Target, an anti-sigma factor antagonist from Pseudomonadota: MNALSIGQTRAGNVCIVTLTGRIDSTSASDVMAELTRLISSGEKSILVDLGAVLYLTSAAFRALLVATNEAERRAAKLALCNLAGHVRELFEMGGLLDVFAIHNSRDEALKQLAGPHA

Starting binder, a nanobody: QVQLQESGGGLVQPGGSLRLSCAASGFTSDDYIMSWVRQAPGEGREWVSSIMSIGGMTYYADSVKGRFTIARDNVKNTLYLLMDSLKSDDTAVYYCARFDFTPGSPYKKYWGQGTQVTVSS

This is the structural model for those sequences.
Amino acid sequence: MNALSIGQTRAGNVCIVTLTGRIDSTSASDVMAELTRLISSGEKSILVDLGAVLYLTSAAFRALLVATNEAERRAAKLALCNLAGHVRELFEMGGLLDVFAIHNSRDEALKQLAGPHA
Amino acid sequence: QVQLQESGGGLVQPGGSLRLSCAASGFTSDDYIMSWVRQAPGEGREWVSSIMSIGGMTYYADSVKGRFTIARDNVKNTLYLLMDSLKSDDTAVYYCARFDFTPGSPYKKYWGQGTQVTVSS
């Protein structure tokens, strides 16, 4: 499991983007482009599942920040879930915990993104 | 051998300013995040600000936005934290942290020894 794989599924009104593998400088650009494309196409609830991510670079952080800012501009919700192990530690000490809506599990995230009326 | 050394701490009155420095030596990675993290007496560590080496993006904890500025001097390999409008709540030991990335490997983390900042009337 070396190269980044970007998967997309749906649960109700939530678009789930699953990231698998390693996010380096090149693949971070792919993540940014895909998230931005989804937001621009009109998706209003996006969940990025990081549970199968082996490691992140600084470029990956930048890509997620750019996507979060784009979601805000478009009145869309973007959340992350399944941060574990060294990825979670990096978010904590790299200063990203307060920047994102982060959930412990996909199920928890879907509940929050769908809200009471979904 | 890698080293992070903080300096520039001291005693300052509320409303005052300080500039912290973190001299970095021996590092070879071009892909890193550097952070300022502080710890008040009896408290856990609190992230303050970070800068990314690629792209130069900076970001801040809400408690310091608009008051603190993180900057890097590439010639001196030195990270700075310019602290303005200091409050008593800013009193802490300030640590410099660095997270180095290498493709295919977990990041490596490094910490300095800290510099004391005291904001007191």

Residues are numbered sequentially along each chain, not by an antibody scheme. The target site spans two helices, one bearing Ser58, Phe61 and Leu65, the other Glu89, Leu90, Met93 and Gly94, with adjoining loops around Tyr55 and Gly95. All structures and binding effects described here come from computation, and none has been measured.

## Variant 1

Asp31Thr, Phe101Asp and Tyr107Met together leave the rank about level with the starting design, which remains the current lead. Thr31 loses a hydrogen bond to target Ser58, while Asp101 bonds to that serine but gives up packing against target Leu56 and Leu90. Met107 trades target His86 and Glu89 for Thr57, Ser58 and Phe61, possibly compensating for the missing phenyl ring.

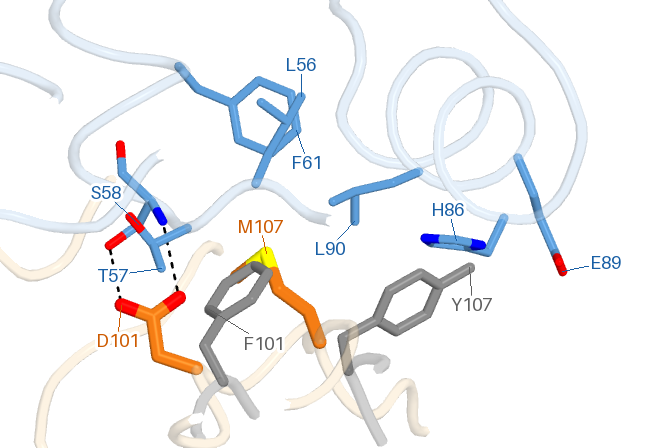
Tyr107Met and Phe101Asp near target Ser58, Phe61 and Leu90, with old side chains gray, new ones orange and target residues blue. These views use one predicted model apiece and draw its polar contacts as dashes; some don't hold up in repeat predictions, and the text doesn't count them.

## Variant 2

With Ile54Thr and Thr102Met, computed binding is essentially unchanged, and neither edit is kept. Position 54 exchanges its contacts with target Arg62 for a hydrogen bond to Ser58, apparently an even trade. Met102 only grazes target Tyr55.

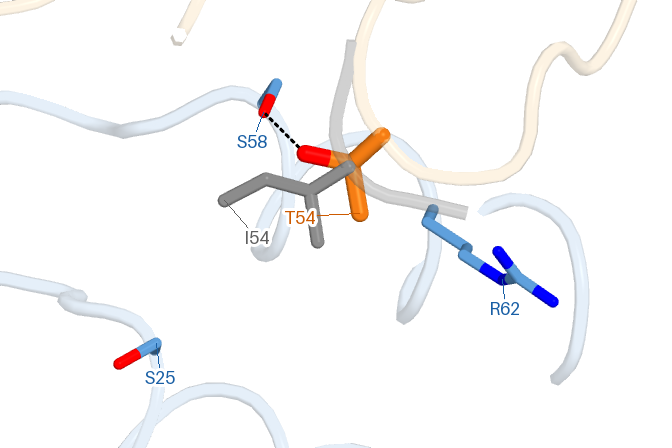
Ile54Thr with target Ser25, Ser58 and Arg62.

## Variant 3

The variant carrying Asp31His and Lys109Asn ranks far lower, and its placement on the target is uncertain. In the current lead, Asp31 hydrogen-bonds to target Ser58 and Lys109 forms a salt bridge with target Glu89. Disturbing both polar links may be the cause.

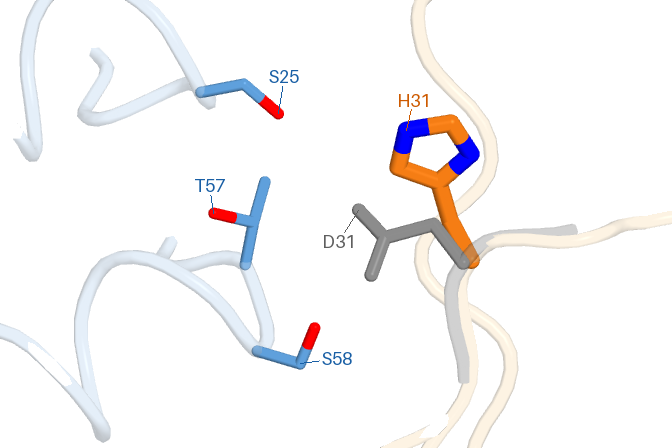
Asp31His laid onto the earlier pose, near target Thr57 and Ser58.

## Variant 4

Met52Asp, Phe101Tyr and Gly104Ala send computed binding sharply down, leaving no reliable model of the complex. Met52 had rested against target Phe61, where a carboxylate would probably be costly to bury. The other edits could also disturb the packing of Phe101 and the backbone hydrogen bond from Gly104 to target Tyr55.

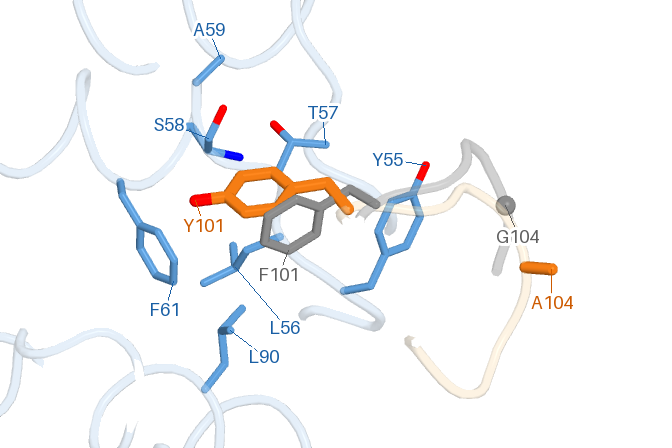
Phe101Tyr and Gly104Ala laid onto the earlier pose, near target Tyr55, Ser58 and Leu90.

## Variant 5

Thr102Ile makes no appreciable difference to the rank and is not retained. Neither side chain holds a steady contact with the target, so the added hydrophobic surface seems to have no partner.

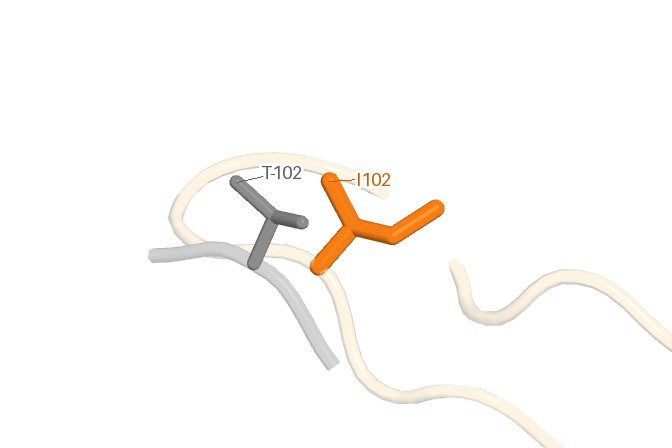
Thr102Ile, with no target residue close enough to draw.

## Variant 6

With Ser35Trp and Phe101Thr, the nanobody is predicted to bind far more weakly and cannot be placed with confidence. Ser35 had hydrogen-bonded to the backbone of target Met93, where tryptophan may not fit. Threonine also offers much less surface than Phe101 had spread over target Leu56, Thr57, Ser58 and Leu90.

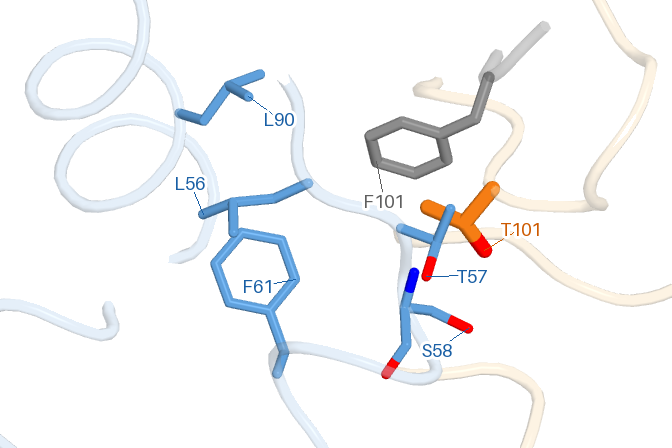
Phe101Thr with target Leu56, Thr57, Ser58 and Leu90.

## Variant 7

Tyr59Thr ranks higher and becomes the current lead. The tyrosine lay across target Gly94, Gly95 and Leu96 and bonded to the Gly94 backbone, whereas threonine bonds to the Gly95 backbone. Binder Ile33 now reaches target Gly94, although binder Trp47, Ile54 and Trp111 lose contacts. Glycines leave their backbone accessible, which may suit a short hydroxyl side chain.

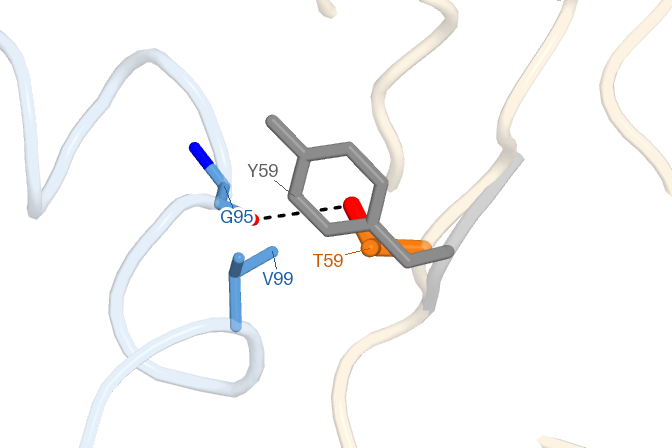
Tyr59Thr near target Gly95 and Val99, with the old binder laid onto the new pose.

## Variant 8

Met52Ile with Phe101Thr lowers computed binding. The pose shifts, and Ile52 keeps target Phe61 while adding Ser58. Thr101 retains target Leu90 and bonds through its backbone to Tyr55, but leaves Ser58. Binder Val37 and Trp47 stop packing against target Met93, a loss that may outweigh the gains.

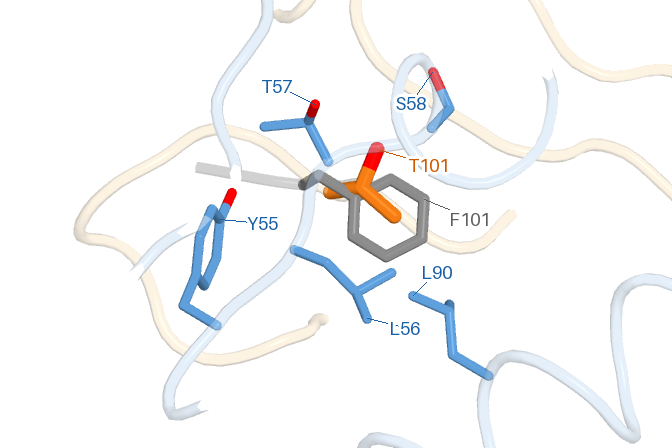
Phe101Thr near target Tyr55, Ser58 and Leu90, with the old binder laid onto the new pose.

## Variant 9

Met52Phe and Lys109Tyr give a variant that is predicted to bind more tightly, and both edits carry forward. In a shifted pose, Phe52 covers target Gly94 and Leu96 as well as Phe61. Tyr109 lies against target Met93, replacing the salt bridge to Glu89, and binder Ser50 moves its hydrogen bond from the backbone of target Gly94 to that of Met93. Broad rings plausibly suit this largely nonpolar surface, though their separate effects are unknown.

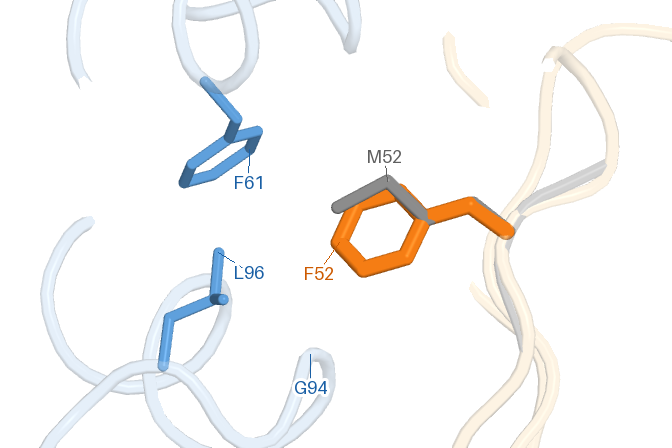
Met52Phe near target Phe61, Gly94 and Leu96, with the old binder laid onto the new pose.

## Variant 10

After Arg98Leu and Tyr107Asp, the design ranks lower. Tyr107 had packed against target Tyr55, His86 and Leu90 and bonded to the Leu56 backbone, while aspartate keeps only His86. Binder Leu98 merely brushes target Met93. The lost ring is a likely cause, although an effect of position 98 on loop shape cannot be excluded.

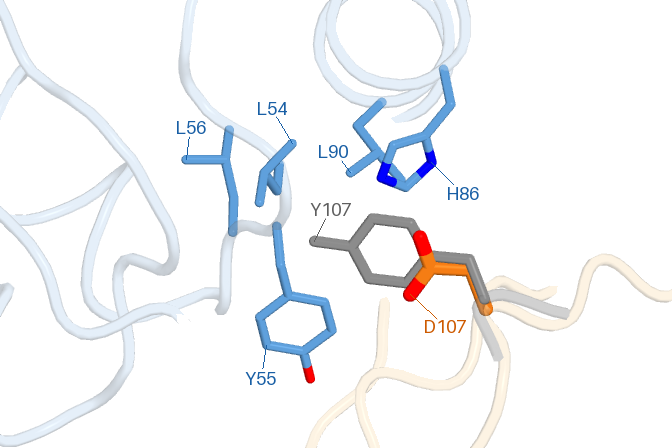
Tyr107Asp with target Tyr55, Leu56, His86 and Leu90.

## Variant 11

Ile33Leu, Phe99Ile and Tyr107Pro raise computed binding, making this variant the current lead. Position 33 moves from target Gly94 to Met93, and Ile99 adds target Met93 while keeping Leu90. Pro107 touches only target Leu90, but neighboring Pro106 picks up target Tyr55, and binder Tyr109 switches from Met93 to Leu90 on the target helix. Together, the aliphatic side chains may fit this helix better, with proline perhaps stiffening the binder loop.

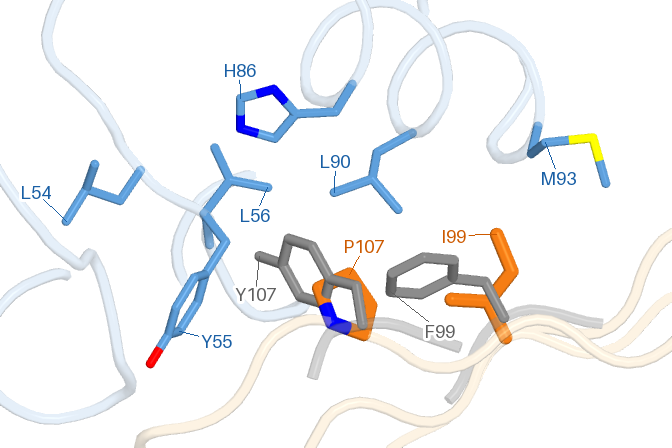
Tyr107Pro and Phe99Ile with target Tyr55, Leu90 and Met93.

## Variant 12

Pro107Asn is predicted to weaken binding. Asparagine still meets target Leu90, but binder Pro106 loses target Tyr55 and binder Tyr109 loses target Leu90. This suggests that proline helps by holding its neighbors in place.

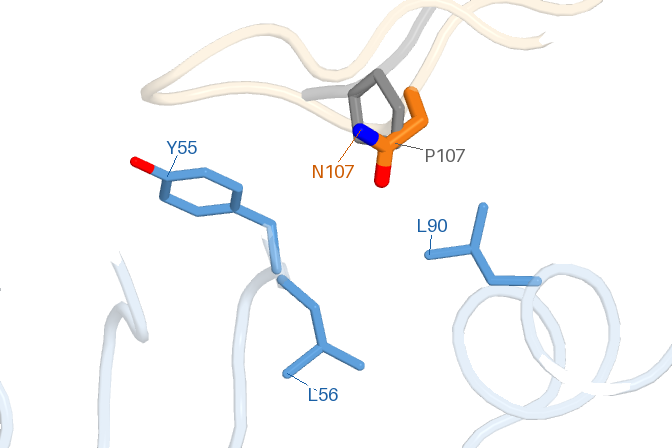
Pro107Asn with target Tyr55, Leu56 and Leu90.

## Variant 13

Ala97Leu with Tyr109Leu ranks far below the current lead. Leu109 scarcely reaches target Glu89 and Leu90, which the tyrosine covered. Leu97 presses on target Met93, but binder Val37 and Trp47 lose their hold on that residue, so the extra bulk may be crowding out the framework.

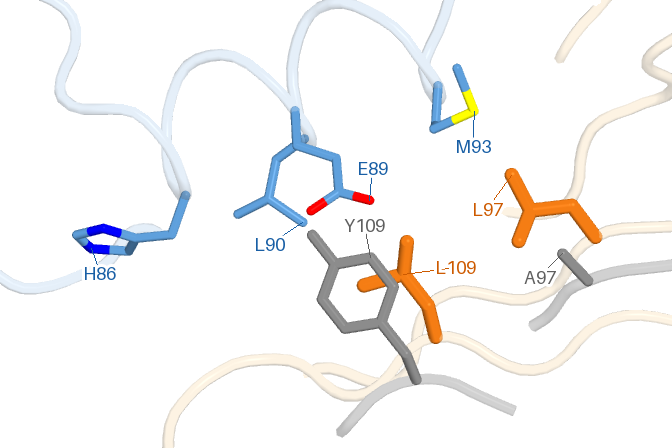
Tyr109Leu and Ala97Leu with target Glu89, Leu90 and Met93.

## Variant 14

With Phe52Arg and Ile99Leu, computed binding goes down steeply. The pose shifts: position 52 leaves target Ser58, Phe61 and Gly94 for Leu65, and position 99 leaves target Leu90 and Met93 for Phe61. Binder Trp47 also loses target Met93, and a new salt bridge from binder Asp31 to target Arg62 does not compensate. Charge at a nonpolar patch and altered branching could both contribute.

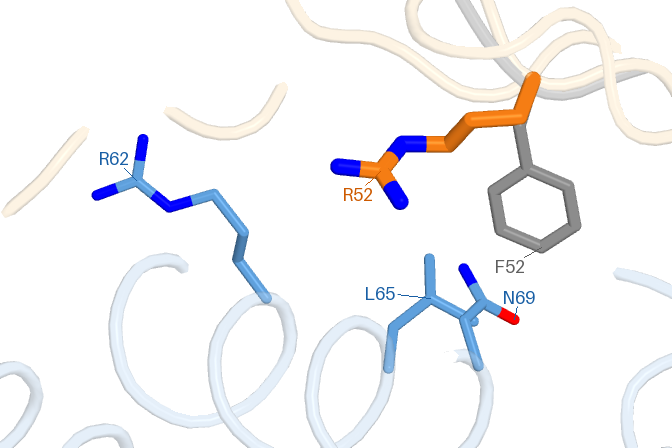
Phe52Arg near target Arg62, Leu65 and Asn69, with the old binder laid onto the new pose.

## Variant 15

Ser105Tyr ranks about level with the current lead and is not adopted. Both side chains only skim target Tyr55, so the ring appears to bury little extra surface.

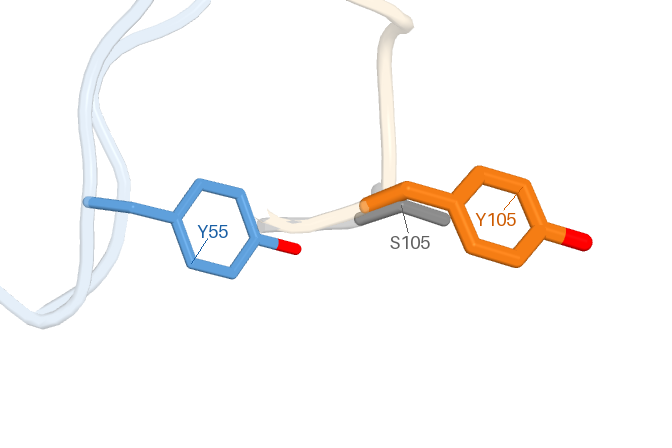
Ser105Tyr with target Tyr55.

## Variant 16

Met34Ser, Phe101Tyr and Ser105Gly bring computed binding down. Tyr101 keeps target Thr57, Ser58 and Leu90 and adds Phe61, while positions 34 and 105 make little or no contact before or after. The contacts do not explain the decline.

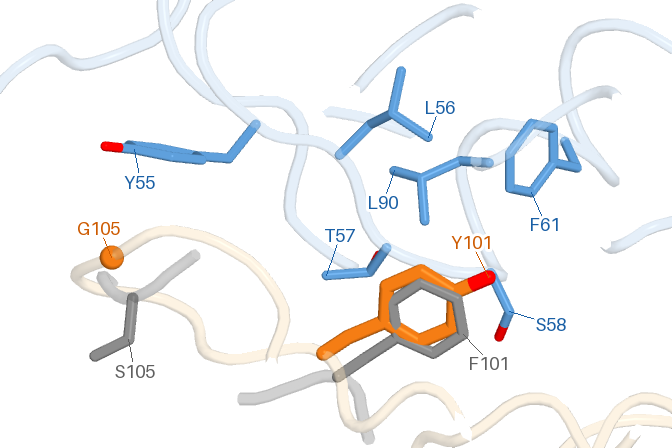
Phe101Tyr and Ser105Gly with target Tyr55, Ser58, Phe61 and Leu90.

## Variant 17

Phe101Tyr alone ranks lower. The ring stays against target Thr57 and Ser58 but loses Leu90. Because variant 16 also ranks lower while keeping that contact, the cost may lie more generally in accommodating the added hydroxyl.

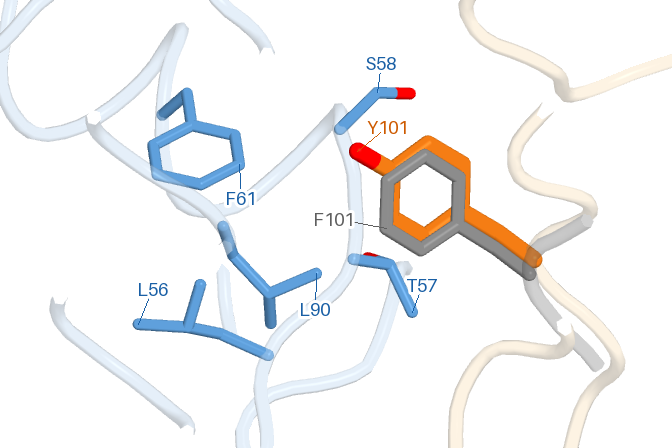
Phe101Tyr with target Thr57, Ser58, Phe61 and Leu90.

## Variant 18

The Ser50Ile variant is predicted to bind more weakly. Serine had bonded to the backbone of target Met93 and sat against Gly94, whereas isoleucine lacks a hydroxyl and meets target Leu96 in a shifted pose. Binder Ser35, Val37 and Trp47 also lose contacts with target Met93, suggesting that a small polar residue here permits a close approach.

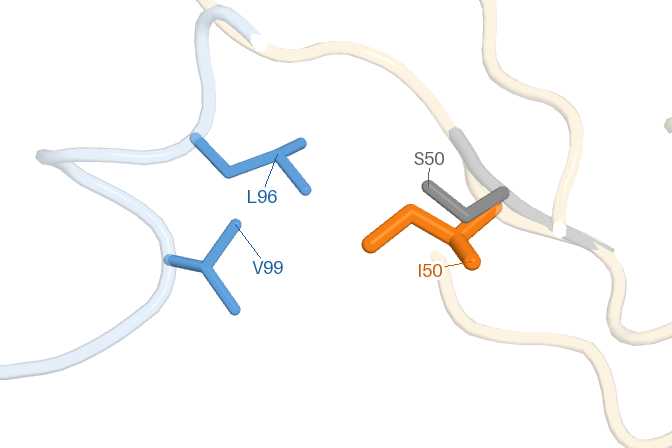
Ser50Ile near target Leu96 and Val99, with the old binder laid onto the new pose.

## Final design and target preferences

Variant 11 is the best overall, ranking far above the start with a confidently predicted interface. It carries Ile33Leu, Met52Phe, Tyr59Thr, Phe99Ile, Tyr107Pro and Lys109Tyr.

Final sequence: QVQLQESGGGLVQPGGSLRLSCAASGFTSDDYLMSWVRQAPGEGREWVSSIFSIGGMTTYADSVKGRFTIARDNVKNTLYLLMDSLKSDDTAVYYCARIDFTPGSPPKYYWGQGTQVTVSS

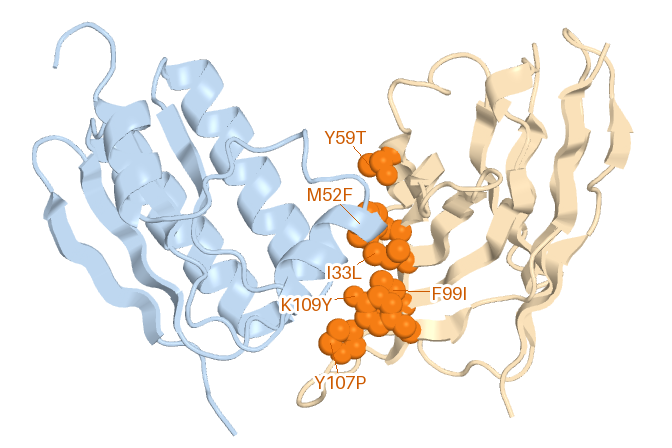
The final complex, with the target pale blue, the binder pale orange and side chains that differ from the start as orange spheres.

The predictions favor a nonpolar cover over target Leu90 and Met93. Binder Leu33, Val37, Trp47, Ile99 and Trp111 surround the methionine, while Ile99, Phe101, Pro107 and Tyr109 meet the leucine. Nearby, binder Phe52 sets an aromatic ring against target Phe61. The target backbone from Met93 to Gly95 appears best served by small hydrogen-bonding side chains, supplied by binder Ser35, Ser50 and Thr59.

Single edits to the binder support threonine over tyrosine at 59, serine over isoleucine at 50, phenylalanine over tyrosine at 101 and proline over asparagine at 107. Combined edits argue, less directly, against charge at 52, bulk at 35 or 97, aspartate at 107 and replacing the ring at 109 with leucine. Larger side chains at the peripheral positions 102 and 105 bring no predicted benefit, and new contacts tend to be a poor trade when they pull binder Val37 and Trp47 away from target Met93.